# Reading mutations in a minibinder for a DUF1643 protein

The target, a DUF1643 domain-containing protein from Methylobacterium: MARAPKPLPPLADGERIATRRMAVAMRSAEFSVCGLYRERLDRWWSDRPRALICGCNPSQAGAEKNDPTIHAVAALTAHLPVGGFTMANWSPRISTDPDAFHRWRLEMLHADETAYAAIRDANLERLRALSAEAAVRIVAWGNLVPNERETTLVLRALSLDGLHPLYAFELTGAGTPKHPLARGKARIVPGTPLTLWRPATEDLSGRAA

The starting minibinder, 67 residues long: MDFDDPSDDRFELILVARPDGSAHLRITYYEAGGSFVVFESDLRSPLGGKIFSEDTSDDEDLDYFFR

A model of the two together, with the target as the first chain:
């Protein structure tokens, strides 16, 4: 059980306080029938289009349950001109940590490449559909995604083949899109303007799709 | 905006602005069963010398901070 936050100290001379409260009354999530894959998760506060955030793979959050990533994404999107956010991922496979996710991926590729491809391709189709309705497309997978060729497919799906730019909350020192839970000095300050990470190809003038 | 329904998730953003342009920001997520401080830090603010006053609302101050 989380604790209530400690009271702030009394204001010093010249300090002023401002407070904003926002309800996040609407929530949903969609899972595969087998329960091993989270296909999307949504949190919203108005009917405006939602930010699409793409992480690496889902963890524990569902329709009624949040995890630290969902808390962080909510804080990082609260100032954006959006009605909420949709969490999607490079892979829909639910896993508790990156090593378990990477092990699952390698084991699945070895045991049944056709089944792996079906999971991947269904997720790519979902990412395209989500991107088509999104207000903004934000990538936030840190250094966790395991494969360059598949990442190219994910980037094409998220951008609708270059129609839309892709943003990050912030970039790592290596130039990758930070995970929302980046820690310590690397953590993302809420309110940081989104960083253009991949420009749309139509912004290059004269480019045909 | 205040809410009494314990089933609603909500954010609380608190900004303590200082005369030198720095700020303290706390963001708390409240949900059924508890609360989580999602972010808390002292910040060098992009306030640009703005002096927040009693004549501006909390929403105006927070919108300016995030502009």
């Amino acid at each position: 059980m989380a604790r209530a936050p400690k009271p702030l100290p009394p204001l010093a001379d010249g300090e002023r306080i401002a407070t904003r409260r926002m309800a996040v009354a609407m929530r949903s999530a969609e899972f595969s029938v087998c329960g091993l894959y989270r296909e999307r998760l949504d949190r919203w506060w108005s009917d405006r289009p939602r930010a699409l955030i793409c992480g690496c793979n889902p963890s524990q959050a569902g329709a009624e349950k949040n995890d630290p990533t969902i808390h962080a994404v909510a804080a990082l999107t609260a100032h954006l001109p959006v009605g909420g956010f949709t969490m999607a991922n490079w892979s829909p496979r639910i896993s508790t940590d990156p090593d378990a996710f990477h092990r699952w991926r390698l084991e699945m590729l070895h045991a049944d490449e056709t089944a792996y491809a079906a999971i991947r391709d269904a997720n790519l189709e979902r990412l395209r559909a989500l991107s088509a309705e999104a207000a903004v497309r934000i990538v936030a997978w840190g250094n966790l995604v395991p494969n360059e060729r598949e990442t190219t497919l994910v980037l094409r799906a998220l951008s609708l083949d270059g129609l839309h730019p892709l943003y990050a909350f912030e970039l790592t020192g290596a130039g990758t899109p930070k995970h929302p839970l980046a820690r310590g000095k690397a953590r993302i300050v809420p309110g940081t303007p989104l960083t253009l990470w991949r420009p749309a190809t139509e912004d290059l003038s004269g480019r045909a799709a | 905006m205040d809410f009494d329904d314990p089933s609603d998730d909500r954010f609380e953003l608190i900004l303590v602005a200082r005369p030198d342009g720095s700020a303290h920001l706390r963001i708390t997520y409240y949900e059924a069963g508890g609360s989580f401080v999602v972010f808390e830090s002292d910040l060098r603010s992009p306030l640009g010398g703005k002096i927040f006053s009693e004549d501006t609302s909390d929403d105006e101050d927070l919108d300016y901070f995030f502009r």

The binder's first strand pairs, backbone to backbone, with the target segment from Arg16 to Val24. Its second and third strands meet the target's N-terminal loop, the helix around His71 and Ala75, and the loop around Pro190. The binder's helix lies against target Ala18, Thr19 and Arg20.

Every structure and every effect on binding described here comes from calculation rather than experiment. Each candidate is made from the running best and compared with it.

## E40M

Problem: What happens when methionine replaces Glu40 in the binder's third strand?

Solution: Predicted binding is much weaker, and Glu40 stays. The glutamate only grazes target Leu8 and Arg187, yet the mutant cannot be placed reliably on the target. Such slight contacts do not explain so large an effect.

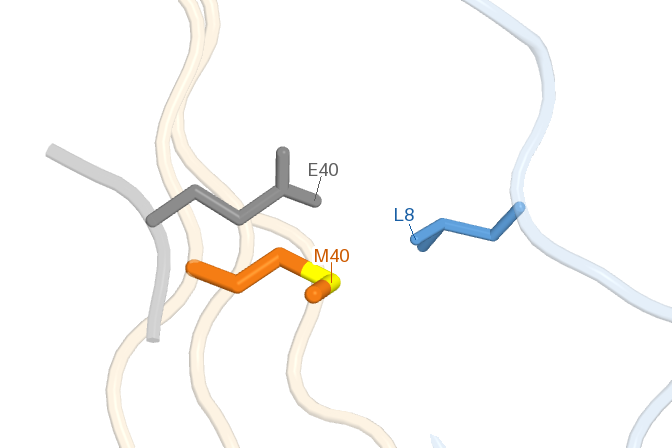
E40M near target Leu8, with the old side chain gray, the new one orange and the target blue. Only one of the repeated predictions is pictured each time, with dashes for its possible hydrogen bonds; the discussion ignores those that don't recur across predictions.

## E12L

Problem: How does leucine compare with Glu12 in the binder's first strand?

Solution: The calculation strongly disfavors it, so it is dropped. Glu12 rests against target Thr19 and Arg21 and forms a salt bridge with the arginine, whereas the mutant has no dependable bound structure. Leucine offers neither charge nor a side-chain hydrogen bond, which suggests that Arg21 needs a polar partner.

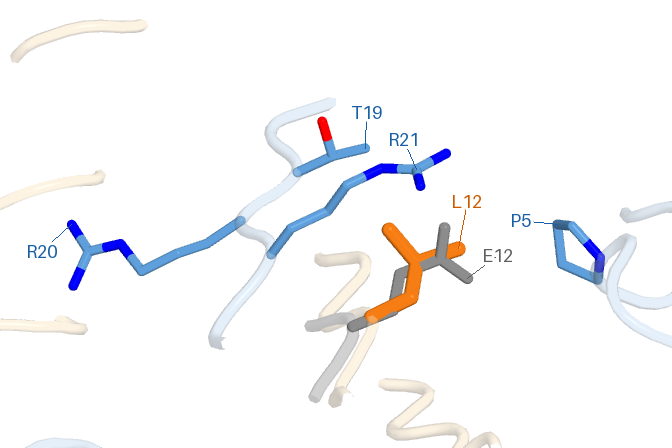
E12L with target Pro5, Thr19, Arg20 and Arg21.

## D2A/D58N

Problem: What follows from removing two negative charges, near the binder's N-terminus and in its helix?

Solution: Predicted binding is about the same, and neither mutation is kept. Binder position 2 has no lasting target contact in either form. Asp58 hydrogen-bonds to the backbone of target Thr19, while Asn58 bonds to that of Ile17, so one bond may substitute for the other.

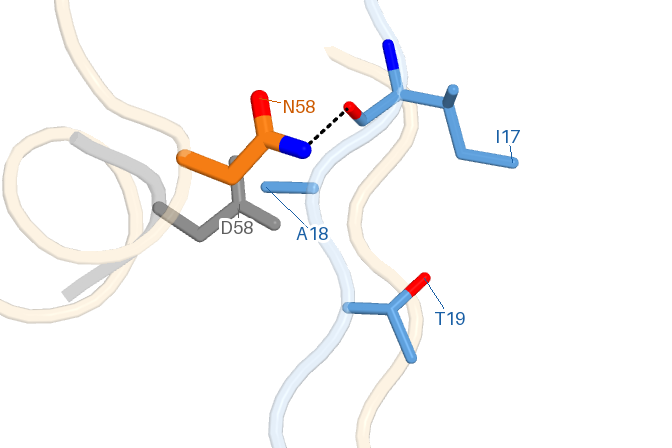
D58N beside target Ile17, Ala18 and Thr19.

## D9P/R26D

Problem: How does the binder respond to a proline just before its first strand and a charge reversal in its second?

Solution: The pair is heavily disfavored and is discarded. Binder Asp9 pairs with the backbone of target Val24, forms a salt bridge with Arg27 and hydrogen-bonds to Asn66. Binder Arg26 bonds to the backbone of target Lys6 and touches Leu8. No convincing complex emerges for the mutant. Proline lacks a backbone NH and aspartate lacks arginine's reach and donor groups, so either could be responsible.

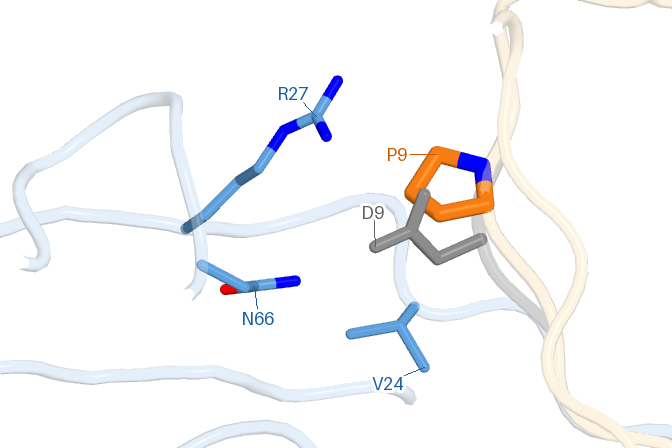
D9P with target Val24, Arg27 and Asn66.

## F3W/L13I/D58I/F66I

Problem: What do a tryptophan and three isoleucines, spread across the binder, do together?

Solution: They leave predicted binding essentially level, and the starting design remains the running best. Binder position 3 still touches target Arg21, and position 13 keeps its backbone bond to Arg20. Ile58 trades the bond to target Thr19 for packing along Arg16 to Ala18. Position 66 leaves target His79, Pro190 and Gly191 for Arg20, while binder Phe65 and Tyr64 take up Pro190 and Gly191. Gains and losses may cancel.

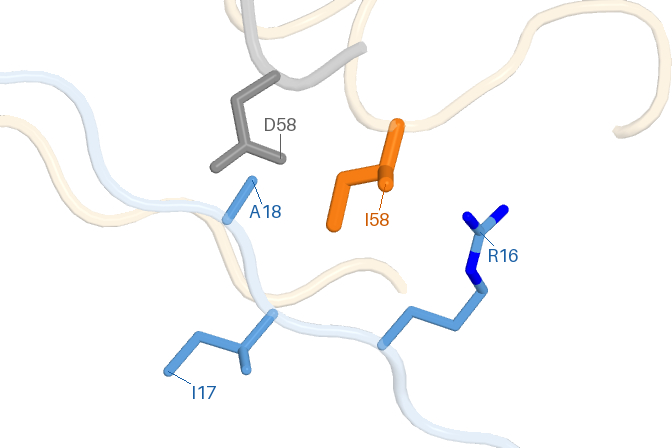
D58I alongside target Arg16, Ile17 and Ala18.

## D9E

Problem: Does lengthening binder Asp9 by one methylene group matter?

Solution: Yes, predicted binding is weaker, and Asp9 is retained. Glu9 preserves the backbone pairing with target Val24 and the salt bridge to Arg27 but loses the hydrogen bond to Asn66. Binder Ser41 also loses its bond to target Arg187. The shorter acid seems better sized to reach Arg27 and Asn66 at once.

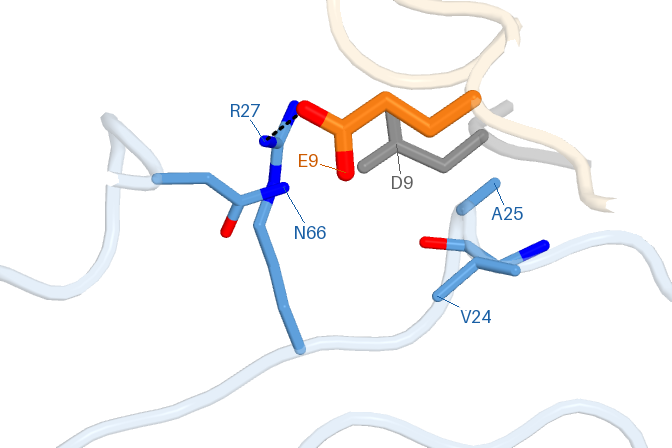
D9E among target Val24, Ala25, Arg27 and Asn66.

## D8Q

Problem: What if the neighboring loop residue, binder Asp8, becomes a neutral glutamine?

Solution: Predicted binding is stronger, making this candidate the running best. Asp8 sits against target Ala25, while Gln8 only brushes Ala23 to Ala25, so local contacts do not explain the gain. It may come from shifts elsewhere: binder Asp9, Phe11 and Leu13 gain packing against target Arg27, Trp45 and Ala78, respectively, although some contacts with Arg187 and Pro190 disappear.

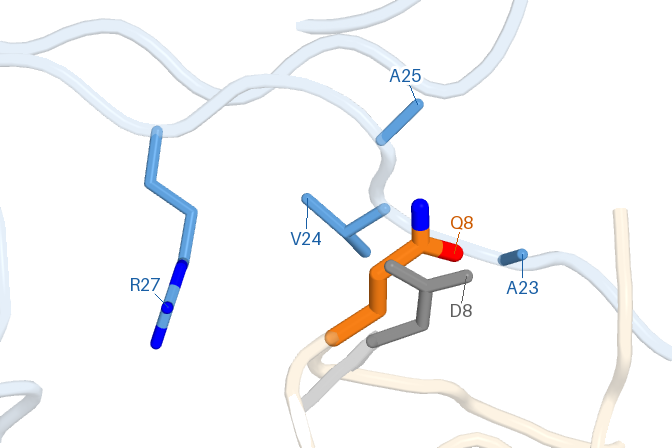
D8Q near target Ala23, Val24, Ala25 and Arg27.

## F11I/G33D

Problem: How does the binder fare with isoleucine for Phe11 in its first strand and aspartate for a loop glycine?

Solution: The calculation favors the pair, and both are carried forward. Ile11 keeps the backbone bond to target Met22 and the packing against Met22, Val24 and Trp45. It gives up target Ala74 and Ala78, but binder Ile27 now reaches Ala78. Gly33 skims target Ala2, and Asp33 has no consistent partner. A smaller hydrophobic residue may let the strands settle better, though neither mutation is tested alone.

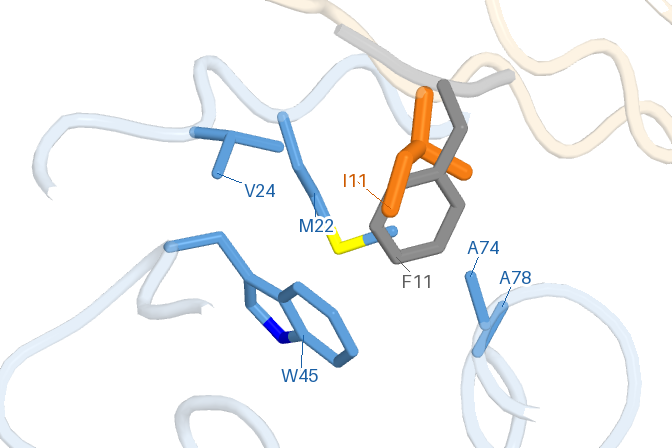
F11I with target Met22, Val24, Trp45, Ala74 and Ala78.

## D58L

Problem: What is the effect of leucine in place of Asp58 in the binder's helix?

Solution: Predicted binding weakens, so Asp58 stays. Leucine still touches target Ala18 but cannot hydrogen-bond to the Thr19 backbone, and binder Asp59 and Leu62 each lose a contact. Asparagine and isoleucine also give up that bond in earlier candidates, where their new contacts or accompanying mutations may compensate.

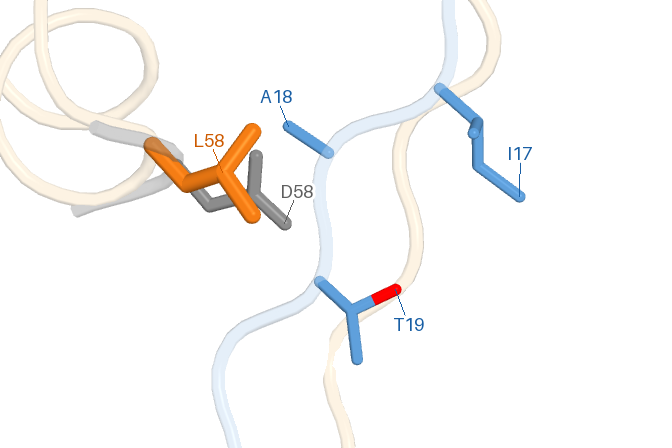
D58L beside target Ile17, Ala18 and Thr19.

## I11D/L15V

Problem: What comes of putting an acid at position 11 and a smaller hydrophobic residue at 15, both in the binder's first strand?

Solution: Predicted binding is far weaker, and the running best stands. Binder Ile11 and Leu15 pair with the backbones of target Met22 and Ala18, but the mutant's placement is uncertain. Burying a charge against target Met22, Val24 and Trp45 is the likelier cause, although L15V may contribute.

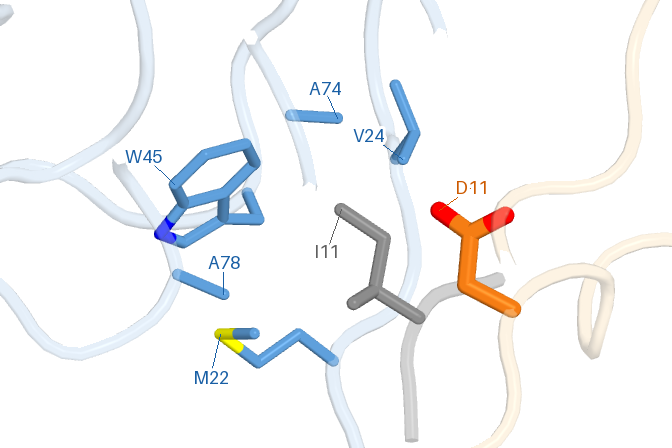
I11D with target Met22, Val24, Trp45, Ala74 and Ala78.

## Q8V/E12Y/P19S/D61I

Problem: How do mutations in the binder's first strand, its two flanking loops and the helix add up?

Solution: Together they give stronger predicted binding, and all four enter the running best. Tyr12 replaces the salt bridge to target Arg21 with a hydrogen bond and lies against Thr19 too. Unlike leucine, it combines packing with a polar group. Ile61 packs against target Arg16 and Ala18, where Asp61 hardly reaches Ala18. Binder position 8 stays peripheral, and Ser19 loosens proline's contact with target Gly14. The added packing plausibly helps, but no single mutation can take the credit.

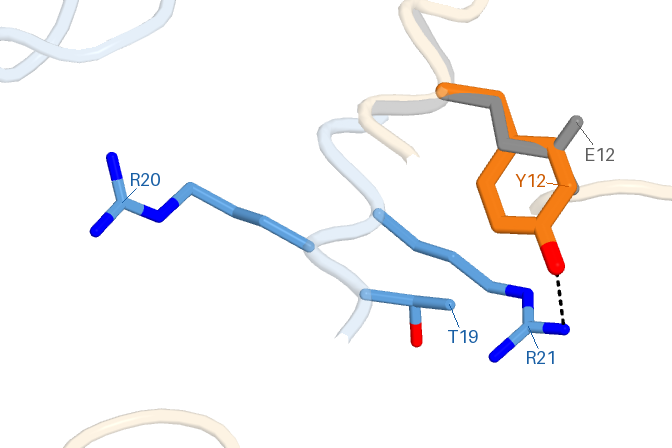
E12Y next to target Thr19, Arg20 and Arg21.

## I11T/F66Y

Problem: What happens when hydroxyl groups appear at binder position 11 and in the C-terminal loop?

Solution: This candidate is strongly disfavored and set aside. Ile11 nestles against target Met22, Val24 and Trp45, and Phe66 against His79, whereas the mutant yields no trustworthy complex. Threonine is branched like isoleucine but smaller and polar. As with I11D, this suggests that position 11 needs a hydrophobic side chain, though a second mutation again clouds the inference.

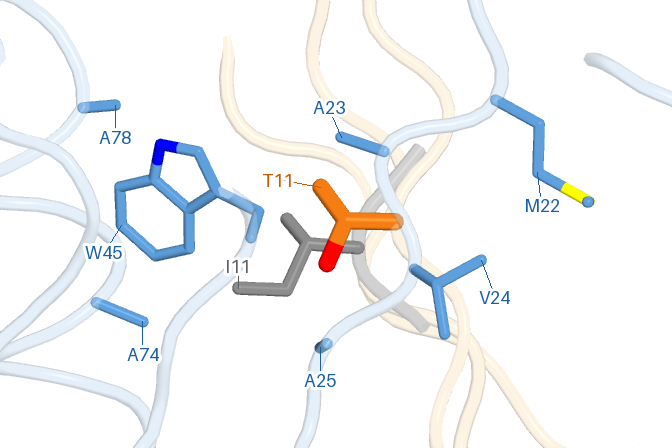
I11T amid target Met22 to Ala25, Trp45, Ala74 and Ala78.

## Y12E/L62F

Problem: What results from returning binder position 12 to glutamate while enlarging Leu62 in the helix?

Solution: The calculation sees little difference, so Tyr12 and Leu62 remain. Glu12 restores the salt bridge to target Arg21 but lacks tyrosine's contact with Thr19. Phe62 adds target Thr19 to leucine's contacts with Ala18 and Arg20. The mutations may each be neutral or may offset one another.

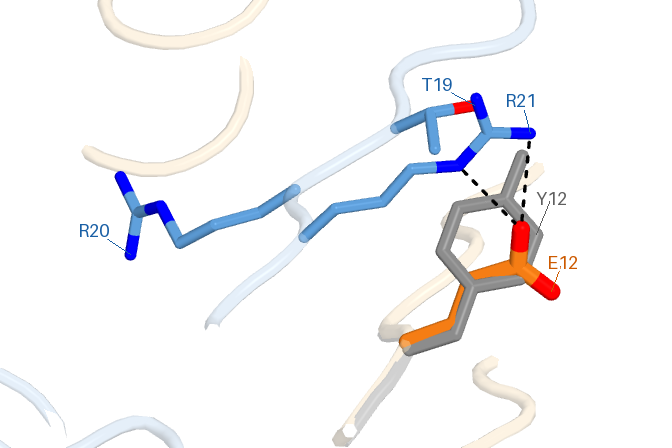
Y12E next to target Thr19, Arg20 and Arg21.

## E31D/F36E/F39Y/E54Y

Problem: How does a reshuffle of acids and aromatics across the binder's second strand, third strand and following loop play out?

Solution: Predicted binding hardly moves, and none is adopted. Asp31 keeps the hydrogen bonds to target Asn66 and His71. Glu36 exchanges packing against target Ala4 and Pro5 for a salt bridge with Arg3. Tyr39 keeps phenylalanine's packing and adds bonds to the backbones of target His71 and Ala72, while binder position 54 stays marginal. New polar contacts may only repay the cost of shedding water.

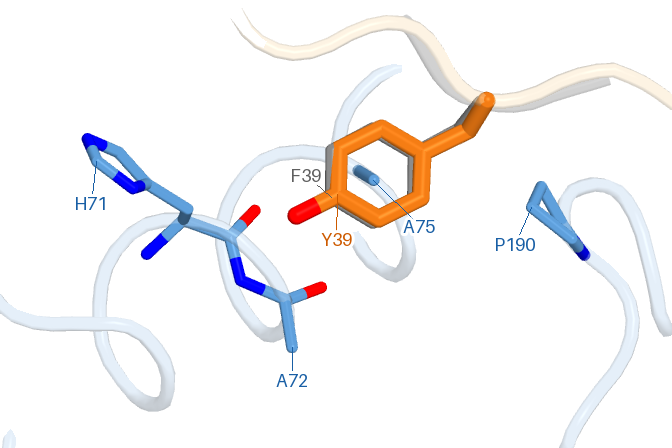
F39Y with target His71, Ala72, Ala75 and Pro190.

## E31R

Problem: What does reversing the charge of Glu31 in the binder's second strand do?

Solution: Predicted binding becomes much weaker, and Glu31 is kept. Its hydrogen bonds to target Asn66 and His71 vanish, and Arg31 finds no stable partner. Binder Asp9 also loses its backbone pairing with target Val24. An acid at position 31 appears to help anchor this end of the interface, which a long, positive side chain does not.

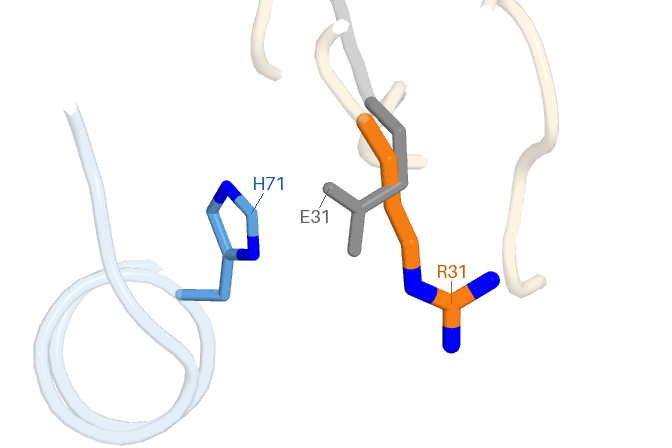
E31R near target His71.

## The resulting design and what the target wants

The overall best is the Q8V/E12Y/P19S/D61I candidate: MDFDDPSVDRIYLILVARSDGSAHLRITYYEADGSFVVFESDLRSPLGGKIFSEDTSDDEILDYFFR

It differs from the start by D8V/F11I/E12Y/P19S/G33D/D61I. Its predicted binding is much stronger, and its interface is modelled with confidence.

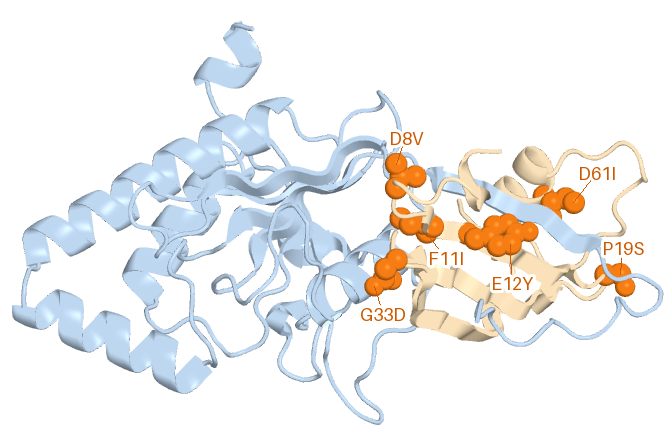
The whole final complex, with the target pale blue, the binder pale orange and side chains that differ from the start as orange spheres.

The predictions favor a binder that pairs with the target backbone from Arg16 to Val24 through binder positions 9, 11, 13, 15 and 17. Along this stretch they favor aspartate at 9 for target Arg27 and Asn66, a hydrophobic residue such as isoleucine at 11 for Met22, Val24 and Trp45, and tyrosine or glutamate at 12 for Arg21. A neutral residue is preferred to aspartate at binder position 8.

Elsewhere, the favored designs have an acid at 31 for target Asn66 and His71, and nonpolar side chains at 27 and 39 for Ala75 and Pro190. In the best design's helix, Asp58 hydrogen-bonds to target Thr19, while Ile61 and Leu62 cover Ala18.

The calculations argue against leucine at binder positions 12 or 58, glutamate at 9, arginine at 31 and, for no evident reason, methionine at 40. Polar residues at 11, proline at 9 and aspartate at 26 also look risky, though each appears only alongside another mutation.